Student: What surface does the binder cover on our target, the HTH-type transcriptional regulatory protein GabR from Roseburia?

Target: MQPDCRDIKPVYEQITDGIRKMIITHAIPEGEKLPSVRELASKFAVNPNAVRKAYQELEEEGYVCDREGERMAASEKQIAELIRKELLQEFDTVVIRLQNMSVRTEELTGRMWKLAGGSKDFD

Starting binder, a 78-residue minibinder: SPSRASRIRAMARGLPGSHEILLLLALKSGGAEGASKAIKKAAKKAEKKLEKMSSKELIKLLKVFKALAEEIEEELSQ

The predicted pose of the binder on its target:
């Protein structure tokens, strides 16, 4: 049995991930007006429904906002807030998983400190 | 090739205060009961730093955390 090596995501996910990255890295400046569904679908040679779905997902995530009928990239303040929330959620998820494996918080903290380059043991 | 620990440390070098922020996150998840005053003070400092970090810095911190979590989970699975 061989593993399935899929390097290509569904088209709408590729669009969503690409635009999210451009907003996060400020390749699309904060508050910048995004192309219309039609313009972007033409540029990428894709079905407009895939673009519409990608924009809907970005709006639901908070990386795109609607102002007076125009789609715009979120502000840096909003972007930072979204990523901070993701960080806290990912941390909580991992901690719960490790606690289910009987790893106590003190052990996790010590392991994380050592791996991140800390030279001192915790008390 | 370099060890996972070496790669994690390289990623962390571009993110001052990452140790303090990781300590804060561990304390928030497990509670602060029994933690020393020095640890609680470091956690409060890290909380303030986390609130001031840019999106680019937060992305780096998230990558560091995910790499640490993967390393710890892999070690425990052996």
């Amino acid at each position: 049995m061989q593993p399935d090596c899929r390097d290509i995501k569904p088209v709408y996910e590729q669009i969503t991930d690409g635009i999210r990255k451009m907003i996060i890295t400020h390749a699309i400046p904060e508050g910048e007006k995004l192309p219309s569904v039609r313009e972007l679908a033409s540029k990428f040679a894709v079905n407009p429904n895939a673009v519409r779905k990608a924009y809907q997902e970005l709006e639901e995530e908070g990386y795109v906002c609607d102002r007076e009928g125009e789609r715009m990239a979120a502000s840096e303040k909003q972007i930072a807030e979204l990523i901070r929330k993701e960080l806290l959620q990912e941390f909580d998820t991992v901690v719960i998983r490790l606690q289910n494996m009987s790893v106590r918080t003190e052990e996790l903290t010590g392991r994380m400190w050592k791996l991140a380059g800390g030279s001192k043991d915790f008390d | 090739s370099p060890s996972r620990a070496s790669r994690i440390r390289a990623m962390a070098r571009g993110l001052p205060g990452s140790h303090e922020i990781l300590l804060l996150l561990a304390l928030k998840s497990g509670g602060a009961e029994g933690a020393s005053k020095a640890i609680k003070k470091a956690a409060k400092k890290a909380e303030k730093k986390l609130e001031k970090m840019s999106s680019k810095e937060l992305i780096k911190l998230l990558k560091v955390f995910k790499a640490l979590a993967e390393e710890i989970e892999e070690e425990l699975s052996q």

Tutor: A mostly helical, hydrophobic face bordered by charged residues. All structures and binding outcomes here are computed, and none is measured. Each mutant is compared with the template, the best design so far.

Student: If the binder carried Ser55Lys, would binding get stronger?

Tutor: No, it is predicted to weaken. Ser55, in the binder's fourth helix, hydrogen-bonds to target Glu76 beside Ile79 and Ala80. The mutant has no reliable placement; perhaps lysine is too long here.

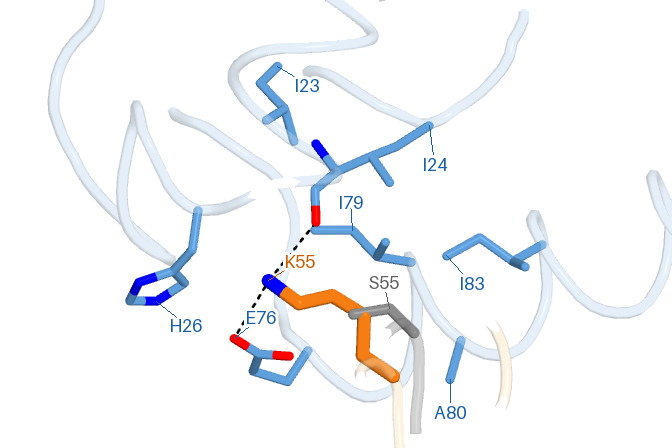
Ser55Lys near target Glu76, Ile79 and Ala80, with the old side chain gray, the new one orange and target residues blue. The close-ups each come from a single predicted structure, whose polar contacts are dashed; the description keeps to bonds found in a majority of the models.

Student: Does Ala26Lys strengthen the hold?

Tutor: No, predicted binding stays roughly where it was. This second-helix position trades target Phe91 and Thr109 for Phe122. Neighbors gain packing, perhaps offsetting binder Ser29's lost hydrogen bond to target Asp92.

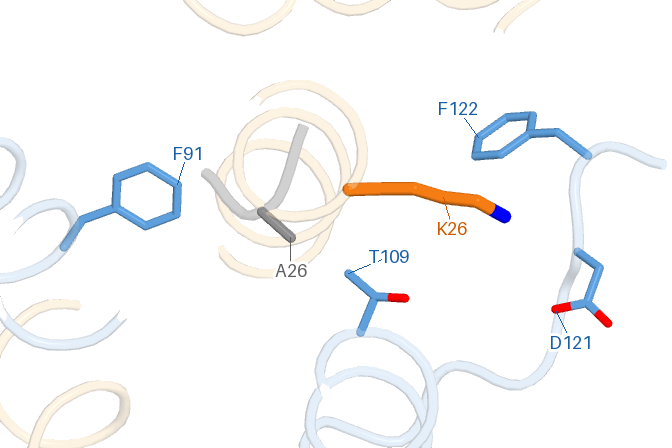
Ala26Lys with target Phe91, Thr109 and Phe122.

Student: What is expected of Arg9Ala + Ser55Val + Leu62Lys?

Tutor: Probably unchanged binding. Ala9 only grazes target Gly117, which arginine lay against. Val55 keeps just the backbone hydrogen bond to target Glu76, while Lys62 adds a salt bridge to target Glu86. Gains and losses may cancel.

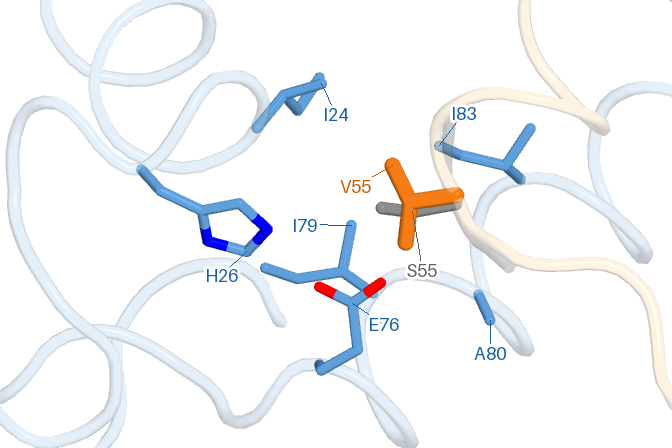
Ser55Val with target Glu76, Ile79 and Ala80.

Student: True or false: Leu62Lys alone would favor binding.

Tutor: True, by prediction. Like leucine, this fourth-helix lysine rests on target Glu86 and Leu87, but it also forms salt bridges with Glu86 and Glu90. A greasy stem with a positive tip seems to suit this acidic edge. It joins the template.

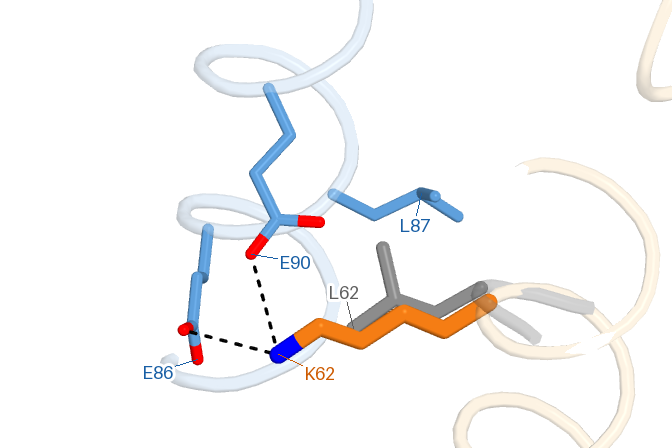
Leu62Lys with target Glu86, Leu87 and Glu90.

Student: Would Ala26Lys now tighten or loosen the grip?

Tutor: Loosen it, in the model. Lys26 leaves target Phe91 and reaches Phe122, while binder Leu25 loses target Leu87 and Leu88. A replacement's effect can evidently depend on its background.

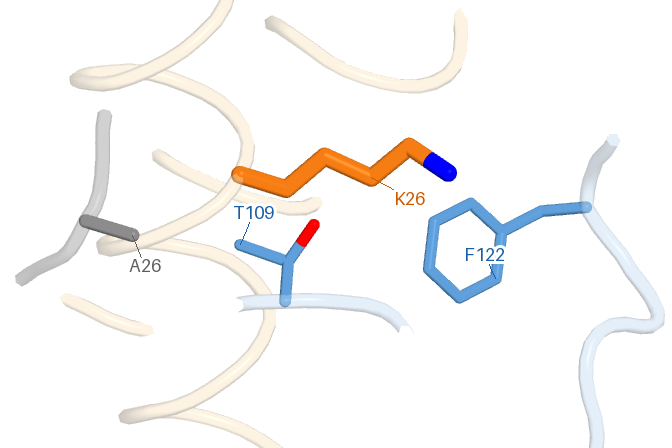
Ala26Lys near target Thr109 and Phe122, with the old binder overlaid on the new pose.

Student: What's Leu25Asn likely to do to binding?

Tutor: Likely diminish it. Binder Leu25 covers target Leu87, Leu88 and Phe91; asparagine keeps only Phe91. A short polar amide is probably a poor cover for this oily patch.

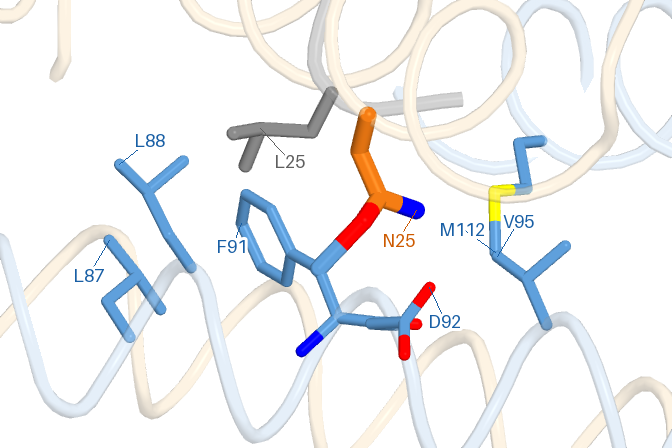
Leu25Asn with target Leu87, Leu88 and Phe91.

Student: With His19Ala + Leu50Phe, would binding get stronger?

Tutor: Yes, it is predicted to. Ala19 keeps target Trp113 but gives up Ala116. Phe50, in the third helix, spans target Arg84 and Leu87, and binder Glu51 and Met53 gain polar contacts with Arg84. Neither replacement can claim sole credit, and both enter the template.

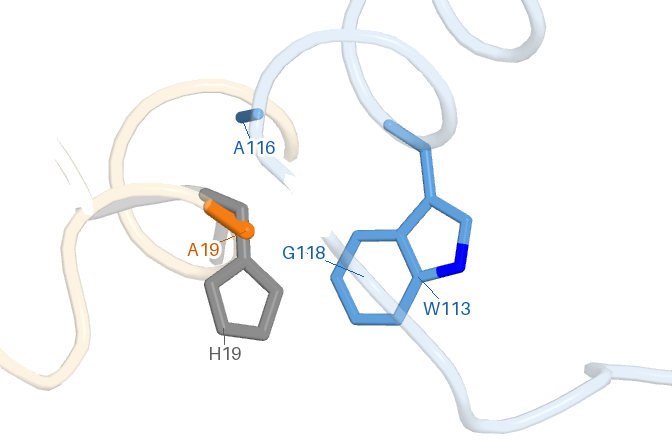
His19Ala with target Trp113 and Ala116.

Student: Does Ile39Gln strengthen the hold?

Tutor: No, computed binding stays about level. Binder Ile39 has no lasting target contact. Glutamine reaches Phe122 in a target loop, which apparently adds little.

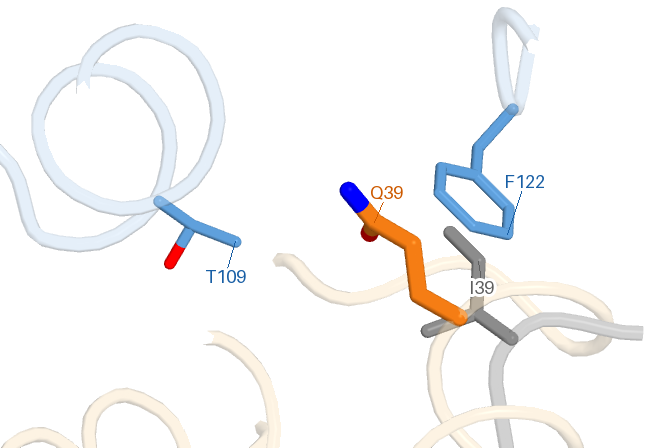
Ile39Gln with target Thr109 and Phe122.

Student: What should I expect from Ser29Asn + Phe50Tyr?

Tutor: Probably diminished binding. Asn29 touches target Asp92 without serine's hydrogen bond. Tyr50 bonds to target Arg84's backbone but leaves Leu87, and binder Met53 loses its bond to Arg84. Either replacement could be responsible.

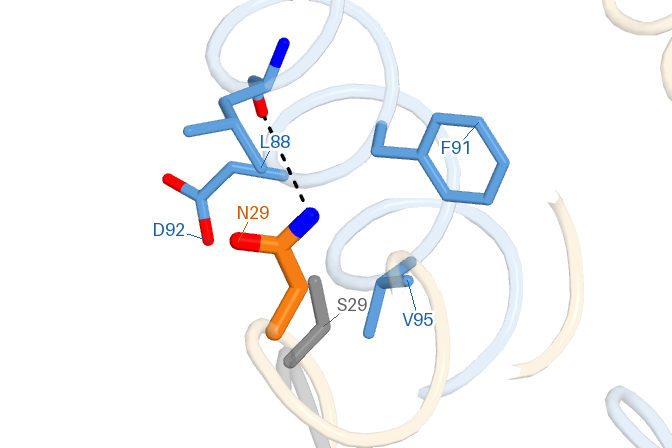
Ser29Asn with target Phe91, Asp92 and Val95.

Student: True or false: Ala26Phe + Leu58Met + Leu68Trp would favor binding.

Tutor: False; the prediction is weaker binding. Phe26 reaches further, adding target Val95, Thr105, Leu108 and Met112, and Trp68 retains target Met112 and Leu115. But Met58 loses target Ala80, and a salt bridge and hydrogen bond to Arg84 disappear. The extra bulk may disturb the fit.

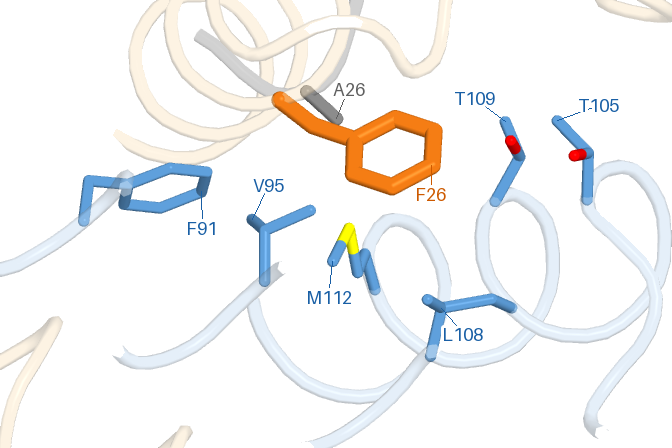
Ala26Phe with target Phe91, Val95, Leu108 and Met112.

Student: Would Ala26Val + Glu51Asp + Glu73Asp tighten or loosen the grip?

Tutor: Neither, likely. Val26 adds target Leu108 and Met112. The shorter Asp51 loses the salt bridge to target Arg84, while Asp73 keeps one to target Arg97 but leaves Leu98. New packing may balance those losses.

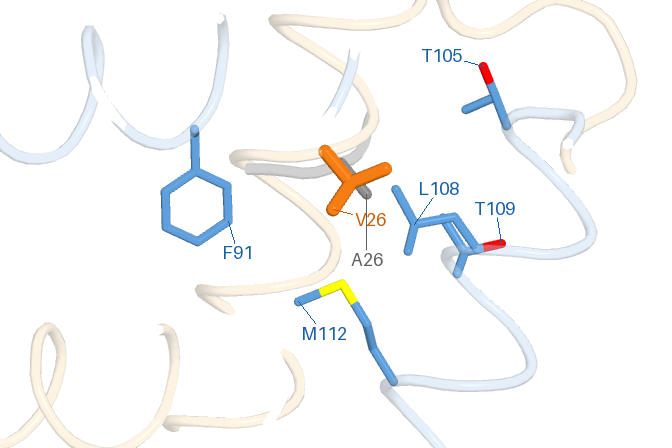
Ala26Val with target Phe91, Leu108, Thr109 and Met112.

Student: What's Leu61Gln + Lys62Tyr + Glu75Asp likely to do?

Tutor: Likely diminish binding. Gln61 puts a polar group against target Leu87, Tyr62 forfeits the salt bridges to target Glu86 and Glu90, and Asp75 falls short of pairing with target Arg111. The lost charge pairs are a plausible cause.

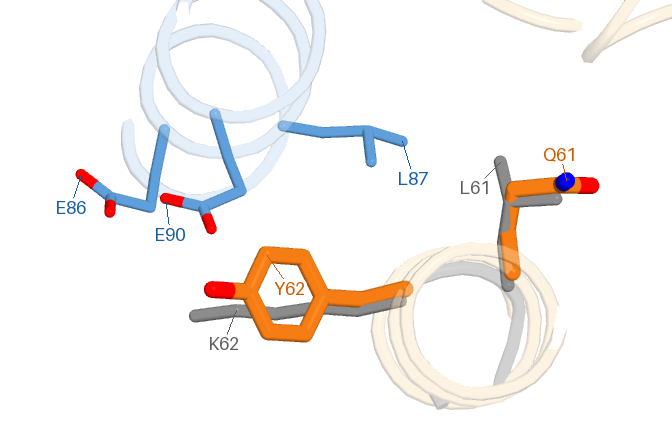
Leu61Gln + Lys62Tyr with target Glu86, Leu87 and Glu90.

Student: If the binder carried Phe50Asn + Lys62Met + Leu76Ala, would binding get stronger?

Tutor: No, it is predicted to weaken sharply. Asn50 swaps packing on target Arg84 and Leu87 for a backbone hydrogen bond, Met62 cannot form lysine's salt bridges, and Ala76 scarcely reaches target Met101 and Val103, which leucine covered. Three regions lose contacts together.

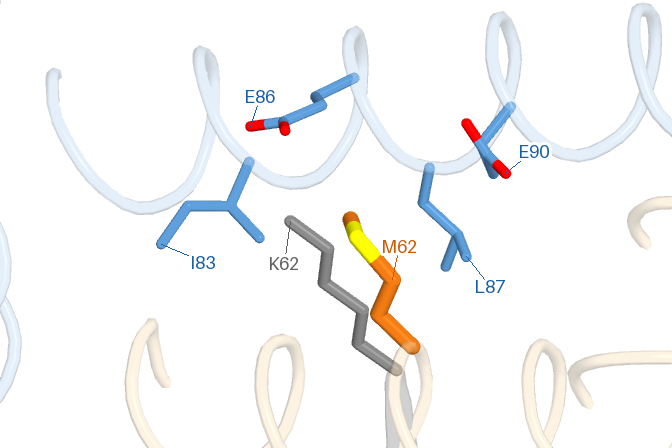
Lys62Met with target Glu86, Leu87 and Glu90.

Student: Does Leu68Lys + Glu73Lys strengthen the hold?

Tutor: No, modelled binding gets far weaker. Lys68 keeps target Leu115 but loses Met112. Lys73 replaces a salt bridge to target Arg97 with a nearby positive charge, which presumably repels it.

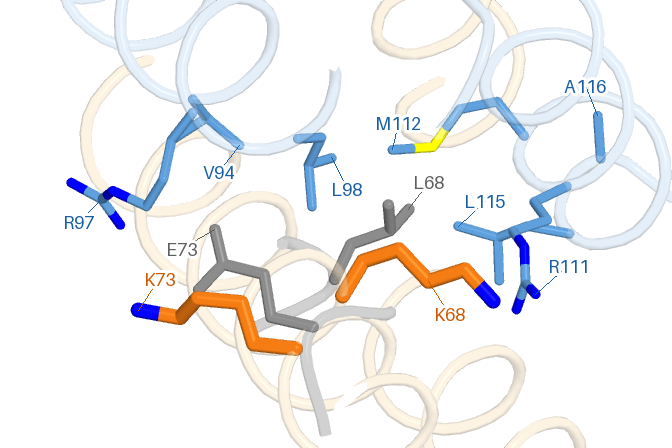
Leu68Lys + Glu73Lys with target Arg97, Met112 and Leu115.

Student: What is the expected outcome of Leu23Val + Ser36Glu?

Tutor: Probably much diminished binding. The binder shifts: Val23 leaves target Thr109 and just brushes Leu98, while binder Ala19 and Glu20 lose target Trp113. Glu36, at a previously uninvolved loop position, grazes target Gln99. The contacts don't reveal which replacement causes the shift.

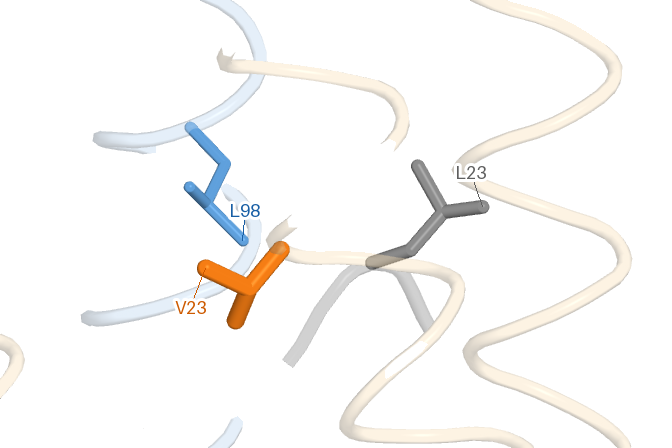
Leu23Val near target Leu98, with the old binder overlaid on the new pose.

Student: True or false: Phe50Glu + Lys62Leu would favor binding.

Tutor: False; it is predicted to disfavor binding heavily, and no dependable arrangement emerges. Leucine cannot pair with target Glu86 and Glu90, and glutamate replaces the ring lying on target Arg84 and Leu87. The starting binder docks with Leu62, so Glu50 is suspect, though never tested alone.

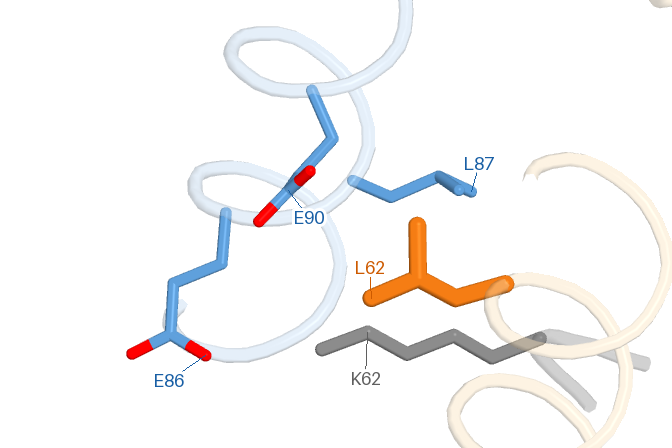
Lys62Leu with target Glu86, Leu87 and Glu90.

Student: Would Ala5Lys + Leu68Met + Glu73Ile tighten or loosen the grip?

Tutor: Tighten it, by prediction. Lys5, in the first helix, settles on target Leu115, which alanine hardly reached. Met68 adds target Ala116 to Met112 and Leu115. Ile73 lies against target Arg97, so that salt bridge seems dispensable. Added packing may explain the gain, although binder Phe50 leaves target Leu87. All three enter the template.

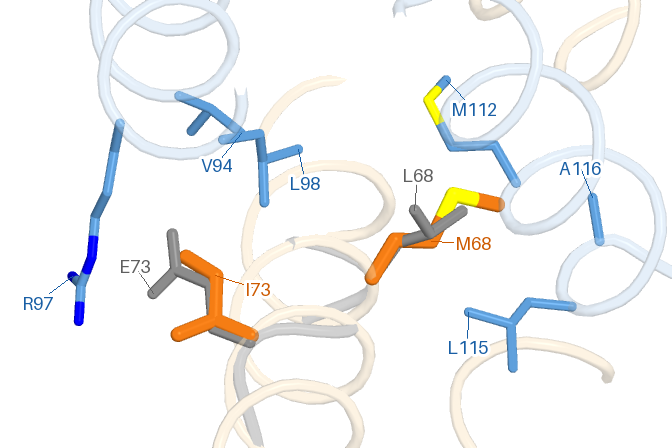
Leu68Met + Glu73Ile with target Arg97, Met112, Leu115 and Ala116.

Student: What's Leu25Ile + Phe50Ile + Ile72Ala likely to do?

Tutor: Likely diminish binding greatly. Ile25 loses target Leu87. Ile50 still meets target Arg84, but binder Glu51's salt bridge there goes. Ala72 gives up isoleucine's packing on target Arg111, Met112 and Leu115, probably leaving a gap.

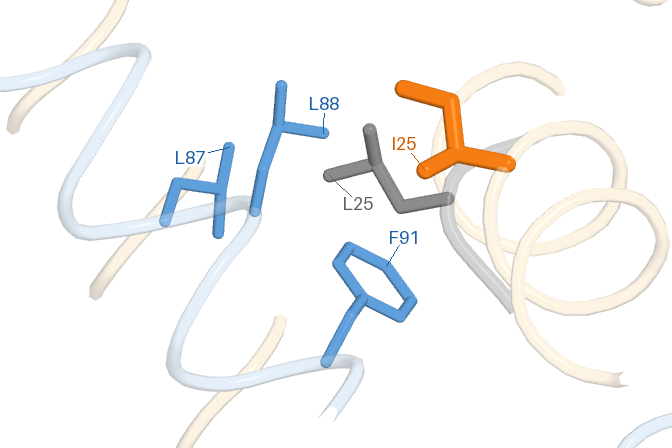
Leu25Ile with target Leu87, Leu88 and Phe91.

Student: With Ala26Asp + Phe50Gln, would binding get stronger?

Tutor: No, it is predicted to weaken instead. Asp26 hydrogen-bonds to target Thr109 but abandons Phe91 and Met112; a charge probably fits these nonpolar surroundings poorly. Gln50 stays on target Arg84 and adds a backbone hydrogen bond, so its share is unclear.

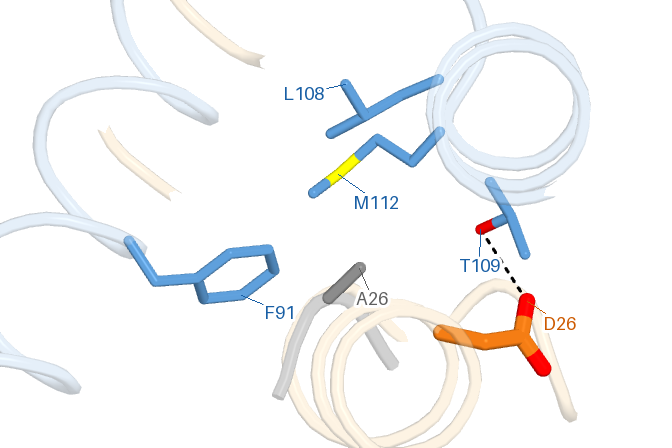
Ala26Asp with target Phe91, Thr109 and Met112.

Student: Which design comes out best?

Tutor: The one carrying Ala5Lys + His19Ala + Leu50Phe + Leu62Lys + Leu68Met + Glu73Ile. It is predicted to bind far better than the start, with a confidently modelled interface.

Final binder: SPSRKSRIRAMARGLPGSAEILLLLALKSGGAEGASKAIKKAAKKAEKKFEKMSSKELIKLKKVFKAMAEEIIEELSQ

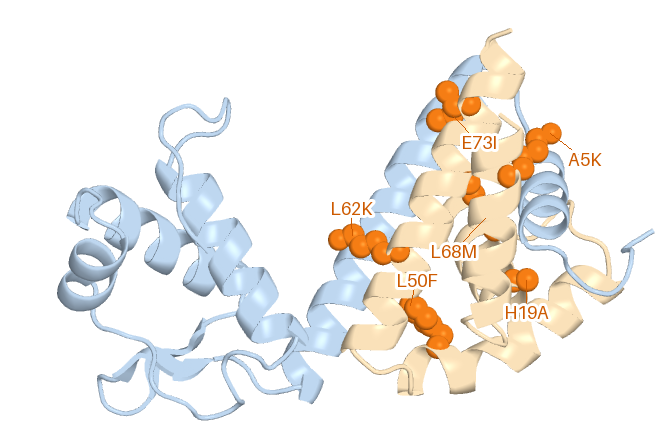
The whole final complex, target pale blue and binder pale orange, with side chains that differ from the start as orange spheres.

Student: So what does this target want from a binder?

Tutor: The predictions favor a hydrophobic center: binder Leu25 and Phe65 over target Leu87 and Phe91, a small nonpolar residue at 26, and Met68 and Ile72 over target Met112 and Leu115. At the edges, they favor Lys62 pairing with target Glu86 and Glu90, the only gain traced to a single replacement, and Ser55 bonding to target Glu76. Phe50 and Glu51 beside target Arg84 also look worth keeping, though that evidence comes from combined replacements.

They disfavor asparagine at 25 and lysine at 55. Less certainly, they argue against charge or bulk at 26, polar residues at 50, alanine at 72 or 76, and a positive charge facing target Arg97.